Interviewer: What is the starting design, and how does it sit on its target?

The target, an AP complex sigma subunit from flowering plants: MIQAVMVISTQGKPRLLKFYNFQPPEKHQELVRGVFQLLSARPENVSNFVEADAIFGPGAKLVYKHLATLYFVFIFDSSENELAMLDLVQVFVETLDRCFKNVCELDIVFNFNKLHTILDEMILGGQVIETSSEQIVKSVEEIARLEKQSSTASIIPKSISDRFSR

The starting design, a 70-residue minibinder: QNLDEEEDRILYFFFEFIYIIDQYFEKLILKAKNKTERFKIRIQKRQELQQIFIVFFLALEELKELKKKQ

This is the structural model for those sequences.
Amino acid sequence: MIQAVMVISTQGKPRLLKFYNFQPPEKHQELVRGVFQLLSARPENVSNFVEADAIFGPGAKLVYKHLATLYFVFIFDSSENELAMLDLVQVFVETLDRCFKNVCELDIVFNFNKLHTILDEMILGGQVIETSSEQIVKSVEEIARLEKQSSTASIIPKSISDRFSR
Amino acid sequence: QNLDEEEDRILYFFFEFIYIIDQYFEKLILKAKNKTERFKIRIQKRQELQQIFIVFFLALEELKELKKKQ
Repeated sequence: MIQAVMVISTQGKPRLLKFYNFQPPEKHQELVRGVFQLLSARPENVSNFVEADAIFGPGAKLVYKHLATLYFVFIFDSSENELAMLDLVQVFVETLDRCFKNVCELDIVFNFNKLHTILDEMILGGQVIETSSEQIVKSVEEIARLEKQSSTASIIPKSISDRFSR
Repeated sequence: QNLDEEEDRILYFFFEFIYIIDQYFEKLILKAKNKTERFKIRIQKRQELQQIFIVFFLALEELKELKKKQ
């Protein structure tokens, strides 16, 4: 199963933490620190696959992608195929890039809600449920549209909002 | 006290709340019978996450104001 997904800045600050197995909240900072120390020491010309048993226990493995100021990290057990997990990281980054048009760290921070929606449409209970970035984007956009319809039914009348738009 | 350490405390407190909310909604989604029910649960989760984010955004803005006064 997939155990966790993390987005960590090159300064070591978490931008997203999602755990699919139980991890005591008091351990989260230690896990992030361990992952960051592991990744920040690696040169760019090595594999994006790493054994993670020292941090997450026996059989744990990690794949990542370094993009600009961010590390995109998937942690998984030995039941998952390593090449499929490398592909999944690419799907996640591609989906983010489709949603944000040249995604940057500030987009990740201020769109925390959408990041969770994207991951929730990719992974359920630690199992991969969708690998098409196009299908993920369609689902995320439909959810956002349905949410907006339910919230705008009782807010500002259109005649008032039209006065502020020219 | 180190302002980076205070920022980290706010961040991990925020992520602790997110972890609790995420575990709750994951259990609801696993019981969903169809796509329509799944999307309704996703919308509920988005609303909860947005309210939590606003609180922590305001806390981070207040920390920035304290940095300016020092």

Designer: It has two helices. The first lies along the target's stretch from Lys13 to Val32 and reaches Phe112 and Leu124. The second follows the target's helices around Phe110 to Glu121 and Ile143 to Glu147. Every structure and binding effect here is predicted, not measured. Each mutant is built on the incumbent, the best design so far, and its swaps are kept only if it does better.

Interviewer: Up, down, or flat: how do lysine in place of Arg46 and phenylalanine in place of Leu49 affect binding?

Designer: Flat, by prediction. On the second helix, lysine keeps the salt bridge to the target's Glu147 but loses the hydrogen bond to Thr117. Phenylalanine meets the target's Phe112 and His116, as leucine does. Both swaps largely preserve the chemistry, which may explain the tie.

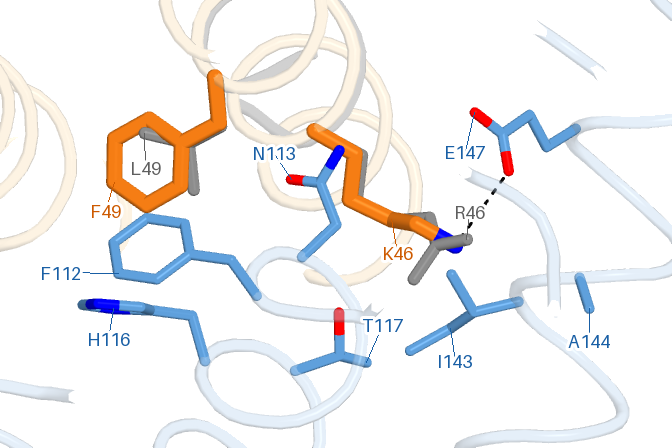
Lysine in place of Arg46 and phenylalanine in place of Leu49, with old side chains gray, new ones orange, and target residues including Phe112, His116 and Glu147 blue. Each close-up shows one of several predicted models, with close polar atoms joined by dashes; a bond that most other predictions lack is treated as absent in the text.

Interviewer: How would leucine in place of Phe53 change the interaction?

Designer: It would be expected to weaken it. The ring rests against the target's Val109 and Phe110, whereas leucine meets Phe112 instead. A smaller, nonaromatic side chain probably covers this hydrophobic patch less well.

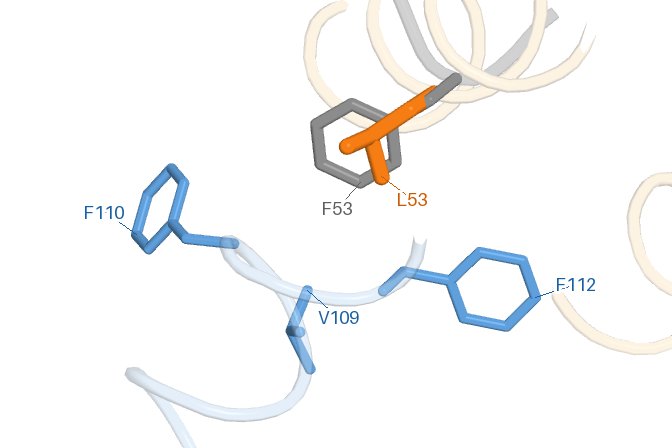
Leucine in place of Phe53, with the target's Val109, Phe110 and Phe112.

Interviewer: Is aspartate in place of Tyr12 a help, a hindrance, or neither?

Designer: A major hindrance, as modelled. This first-helix tyrosine nestles among the target's Pro14, Leu17, His28, Gln29 and Val32. Aspartate only grazes Gln29, so it presumably leaves a partly greasy surface uncovered and puts a charge beside it.

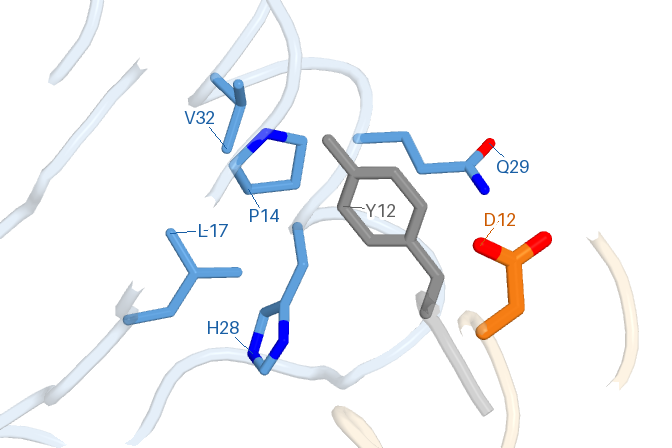
Aspartate in place of Tyr12, with the target's Pro14, Leu17, His28, Gln29 and Val32.

Interviewer: Briefly: lysine in place of Glu16, methionine in place of Ile43, and binding?

Designer: The pair is predicted to impair it. Lysine still touches the target's Pro25, while methionine keeps Leu146 but lets go of Glu147. The binder's Tyr12 also slips off the target's Pro14 and Val32. Neither swap can be blamed alone.

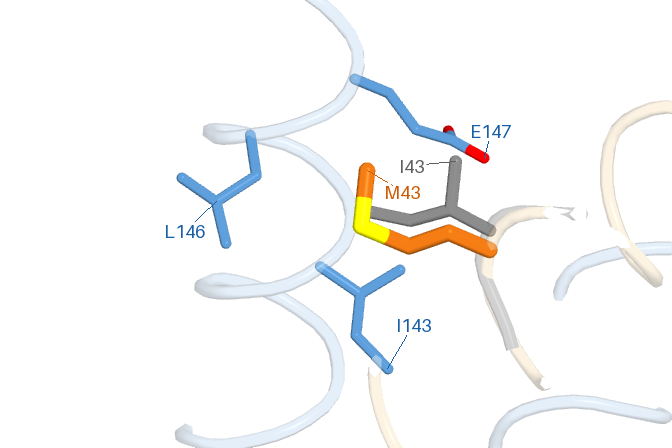
Methionine in place of Ile43, with the target's Ile143, Leu146 and Glu147.

Interviewer: What is the expected outcome of proline in place of Phe14?

Designer: Likely far weaker than the incumbent. The ring's contact with the target's Phe112 vanishes, and the binder's neighboring Phe15 loses that partner too. Proline lacks a backbone hydrogen-bond donor, so it may also distort the first helix.

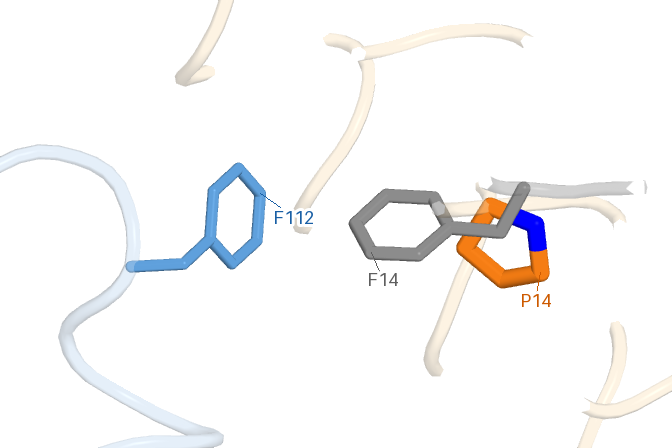
Proline in place of Phe14, with the target's Phe112.

Interviewer: Does valine in place of Ile43 send binding up, down, or leave it flat?

Designer: The prediction is flat. Valine keeps the contacts with the target's Leu146 and Glu147 and adds Ile143. A slightly smaller branched side chain seems sufficient.

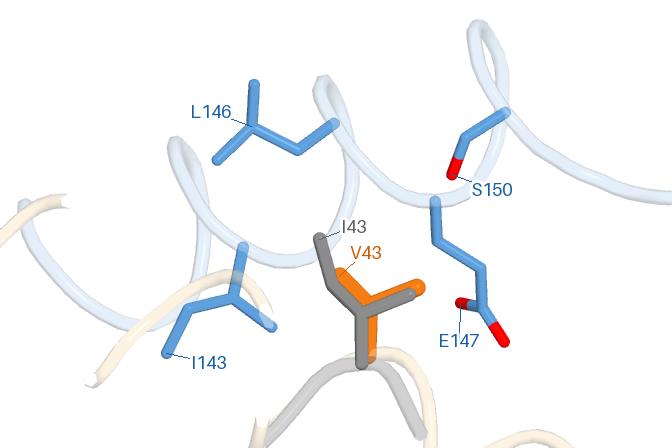
Valine in place of Ile43, with the target's Ile143, Leu146 and Glu147.

Interviewer: What would arginine in place of Asp22 do to the interaction?

Designer: It would weaken it greatly, by prediction. The aspartate forms a salt bridge with the target's Lys18, despite lying near Asp120. The mutant cannot be placed reliably, so its contacts are unknown, but a long positive side chain could repel Lys18 and crowd the site.

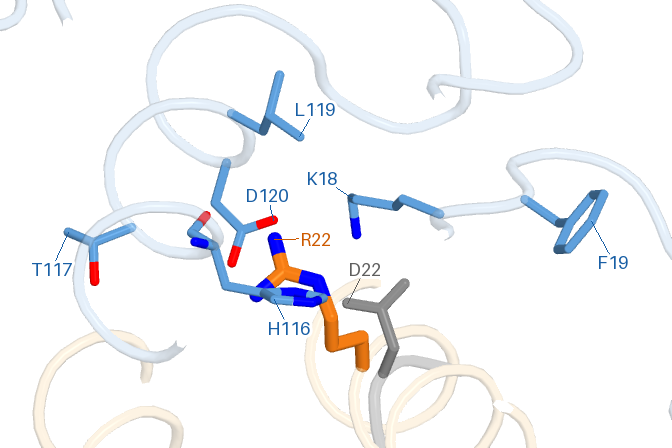
Arginine in place of Asp22, laid onto the earlier design's pose, with the target's Lys18, His116 and Asp120.

Interviewer: Your verdict on aspartate in place of Glu26 with lysine in place of Gln47?

Designer: A predicted help, and this mutant becomes the incumbent. On the first helix, aspartate trades a hydrogen bond to the backbone of the target's Gly125 for a salt bridge with Lys18. On the second, glutamine only brushes the target's Glu147 and Ser150, while lysine lies against Glu147 and hydrogen-bonds to Ser150. The binder's Asp22 and Arg46 also gain hydrogen bonds. Either swap, or both, could be responsible.

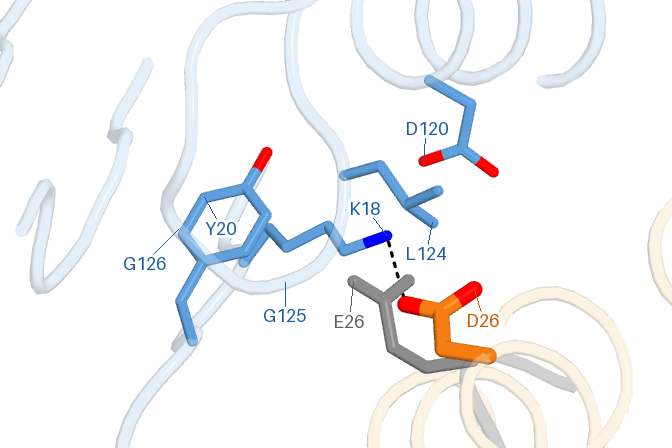
Aspartate in place of Glu26, with the target's Lys18, Asp120 and Gly125.

Interviewer: In short, what do asparagine in place of Asp8 and tryptophan in place of Phe53 do for binding?

Designer: No predicted effect. Asparagine gives up the salt bridge to the target's Lys13, but the binder's Glu7 picks it up. The ring at 53, which in this incumbent meets the target's Phe110 and Phe112, shifts to Val109 and Phe112. A larger aromatic appears to fit.

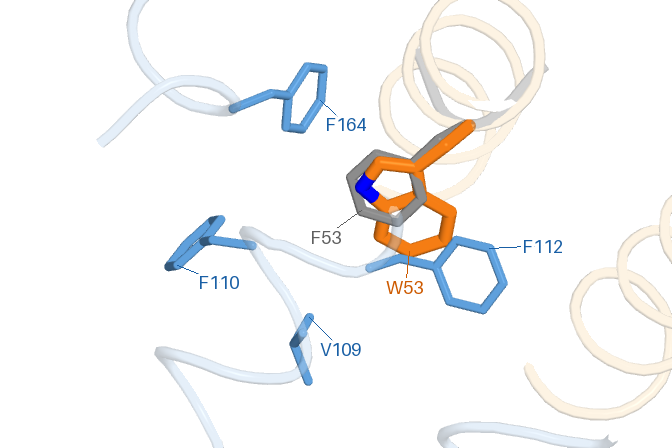
Tryptophan in place of Phe53, with the target's Val109, Phe110 and Phe112.

Interviewer: How should aspartate in place of Glu7 compare with the incumbent?

Designer: Predicted binding is much worse. Glutamate only skims the target's Lys13, and aspartate makes no lasting contact. Farther away, the binder's Tyr12 loses the target's Leu17, and its Arg46 loses hydrogen bonds to Asn113. The small local change doesn't explain so large a drop.

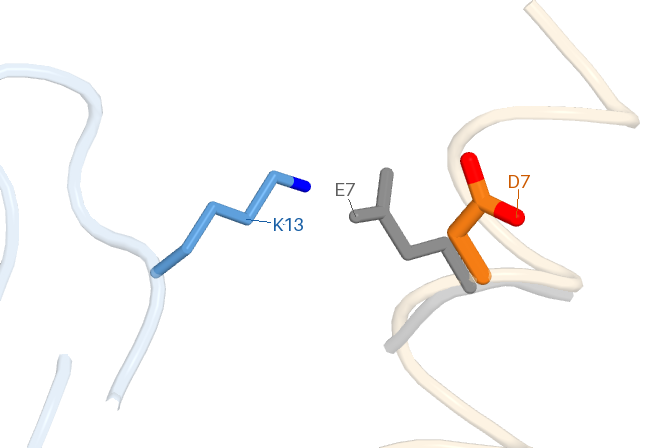
Aspartate in place of Glu7, with the target's Lys13.

Interviewer: Up, down, or flat for tryptophan in place of Phe15?

Designer: Flat, as computed. Both rings lie across the target's Pro14, Arg15, Leu16, Leu17 and Phe112. Tryptophan adds a hydrogen bond to the backbone of Pro14, with no clear benefit.

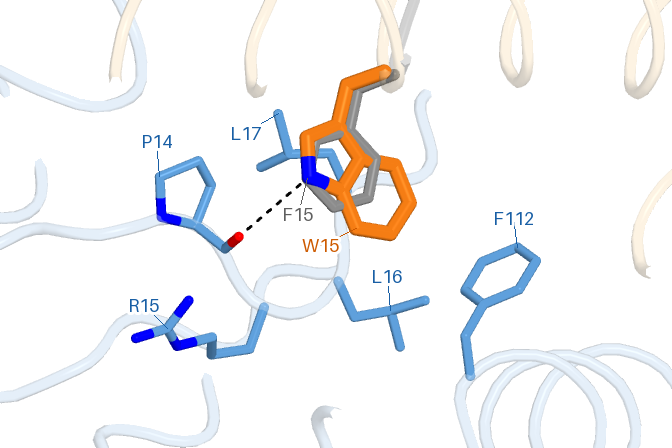
Tryptophan in place of Phe15, with the target's Pro14 through Leu17 and Phe112.

Interviewer: How would aspartate in place of Glu7 together with glutamate in place of Ile29 change things?

Designer: They would be expected to weaken binding. Aspartate again loses touch with the target's Lys13. Glutamate still lies against the target's Leu124, though a charge is a less natural partner for leucine. Since the aspartate does even worse alone, the loss can't be pinned on position 29.

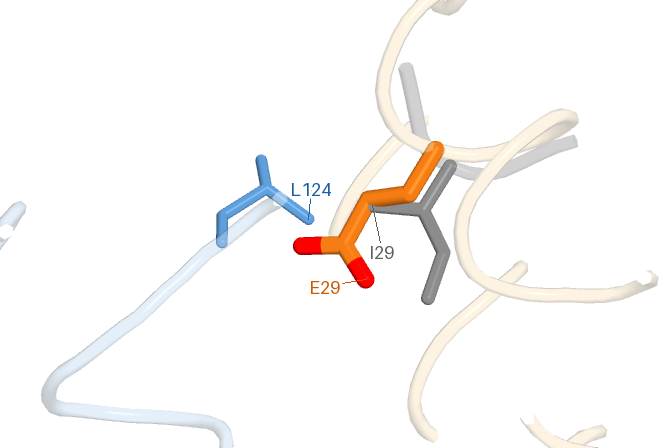
Glutamate in place of Ile29, with the target's Leu124.

Interviewer: Help, hindrance, or neither: histidine in place of Asp8 with methionine in place of Phe39?

Designer: Neither, really, in the prediction. Histidine leaves the target's Lys13 to hydrogen-bond with Gln29, and the binder's Glu7 again takes over the salt bridge. On the second helix, methionine covers the target's Ile143 and Leu146 as phenylalanine does, suggesting that a ring is optional there.

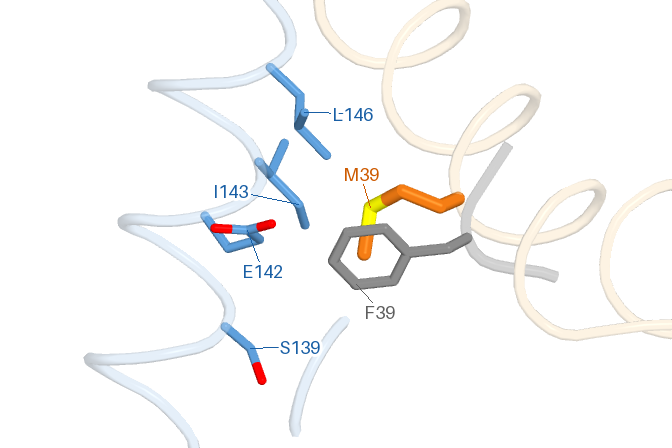
Methionine in place of Phe39, with the target's Ile143 and Leu146.

Interviewer: Briefly: glutamate in place of Phe13, and binding?

Designer: It improves predicted binding, and this mutant is the new incumbent. Neither side chain at this first-helix position holds a stable contact with the target, so contacts don't explain the gain. A charged, helix-friendly residue may simply suit a spot outside the interface.

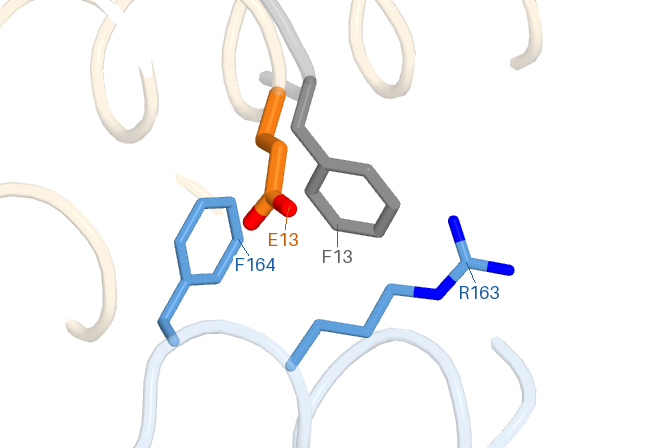
Glutamate in place of Phe13, with the target's Arg163 and Phe164.

Interviewer: What outcome is expected for serine in place of Arg46?

Designer: Likely weaker than the incumbent. Here arginine hydrogen-bonds to the target's Asn113, His116 and Thr117, lies against Ile143 and forms a salt bridge with Asp120. Serine bonds only to Asn113 and Glu147. With lysine tolerated in an earlier pair, length and positive charge seem to matter.

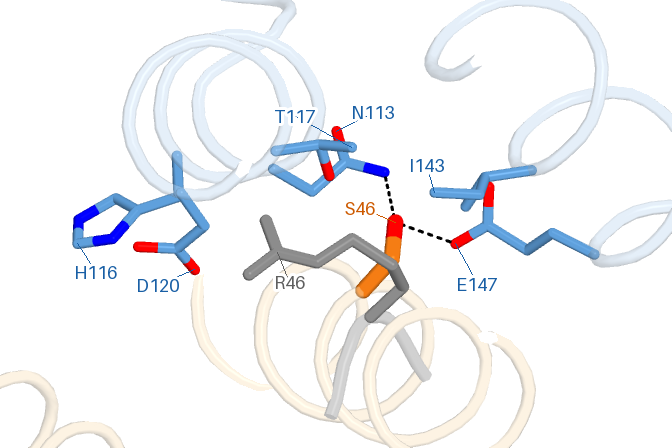
Serine in place of Arg46, with the target's Asn113, His116, Thr117, Asp120 and Glu147.

Interviewer: Which way does binding go with leucine in place of Phe15?

Designer: Down, by prediction. Leucine keeps the target's Pro14 and Leu17 but loses Arg15, Leu16 and Phe112. It apparently takes a broad ring, phenylalanine or tryptophan, to span from that strand to the Phe112 helix.

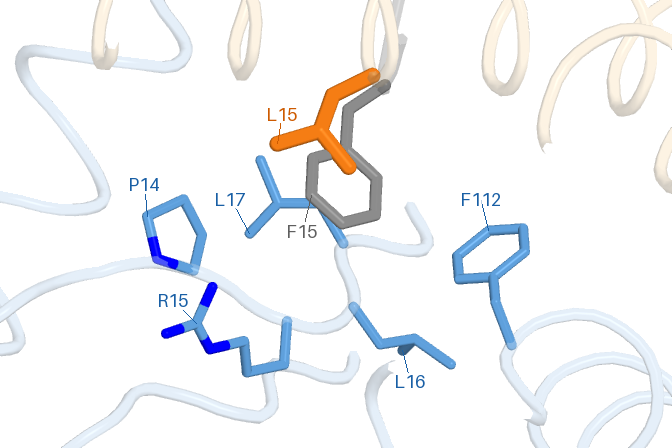
Leucine in place of Phe15, with the target's Pro14 through Leu17 and Phe112.

Interviewer: How would tryptophan in place of Phe15 plus asparagine in place of Asp22 change the interaction?

Designer: They would weaken it, as modelled. Tryptophan keeps the old contacts and adds the target's His116 and a backbone hydrogen bond to Pro14. Asparagine still touches the target's Lys18 but loses the salt bridge, along with a hydrogen bond to His116. Tryptophan alone is neutral on the previous incumbent, so the missing charge is the likelier cause.

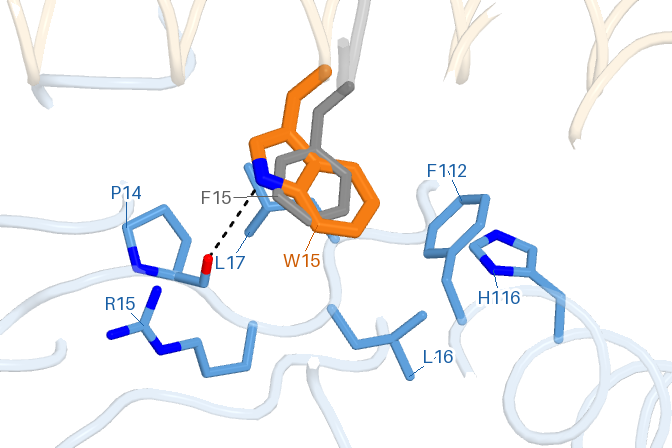
Tryptophan in place of Phe15, with the target's Pro14 through Leu17, Phe112 and His116.

Interviewer: What is your verdict on tyrosine in place of Phe39?

Designer: Neither help nor hindrance is predicted. Tyrosine keeps the target's Ile143, reaches Glu142 and hydrogen-bonds to Ser139. Meanwhile the binder's Arg46 loses some hydrogen bonds and cedes the target's Asp120 to Arg42, so gains and losses may cancel.

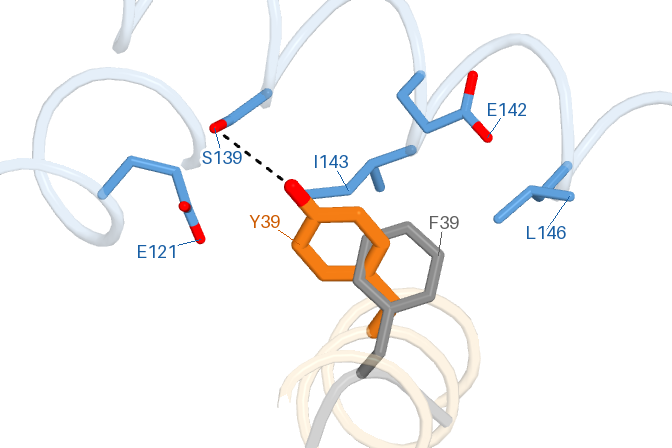
Tyrosine in place of Phe39, with the target's Ser139, Glu142 and Ile143.

Interviewer: In brief, asparagine in place of Phe25 with tyrosine in place of Phe57?

Designer: Together they impair predicted binding. Position 25 has no lasting target contact either way, and tyrosine rests on the target's Phe110 as phenylalanine does. Elsewhere, the binder's Leu11, Asp22 and Arg46 lose contacts while others form. Asparagine might destabilize the first helix, but the contacts don't single out a cause.

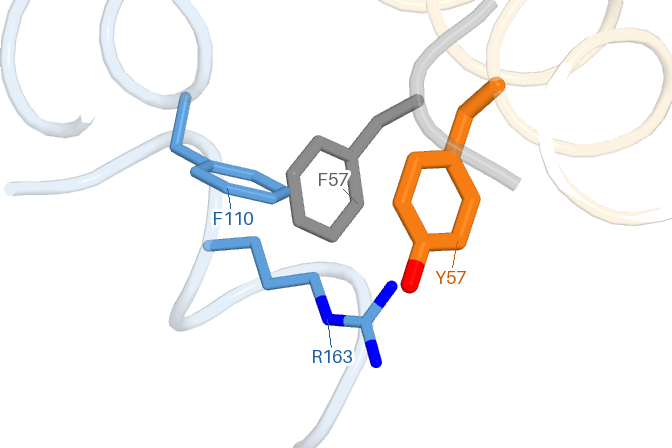
Tyrosine in place of Phe57, with the target's Phe110 and Arg163.

Interviewer: Which design comes out best overall?

Designer: The one with glutamate in place of Phe13, aspartate in place of Glu26 and lysine in place of Gln47. It is predicted to bind better than the start, with a confidently modelled interface.

Its sequence: QNLDEEEDRILYEFFEFIYIIDQYFDKLILKAKNKTERFKIRIQKRKELQQIFIVFFLALEELKELKKKQ

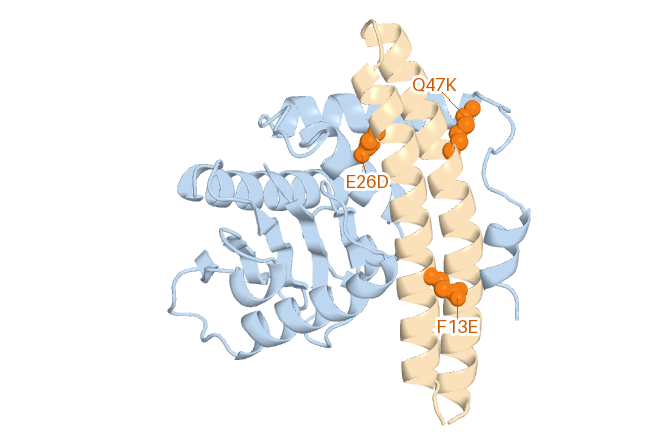
The whole final complex, with the target pale blue, the binder pale orange, and side chains that differ from the start as orange spheres.

Interviewer: So what does this target want from a binder?

Designer: The predictions favor aromatic rings over its hydrophobic patches. The binder's Tyr12 sits by the target's Pro14, Leu17 and Val32, its Phe14 by Phe112, and a phenylalanine or tryptophan at 15 links those surfaces. Position 53 likewise prefers a ring over the target's Val109 to Phe112.

They also favor matched charges: an aspartate at binder position 22 facing the target's Lys18, and a long positive side chain at 46 among the target's Asn113, Thr117, Asp120 and Glu147. Asp26 and Lys47 are favored as a pair, and glutamate is preferred to phenylalanine at 13, outside the interface. Binder positions 8 and 39 look permissive, and 43 accepts valine.

They argue against shrinking the key rings, putting proline at 14, neutralizing or reversing the charge at 22, and shortening Arg46 to serine. Shortening Glu7 is also disfavored, for reasons that remain unclear.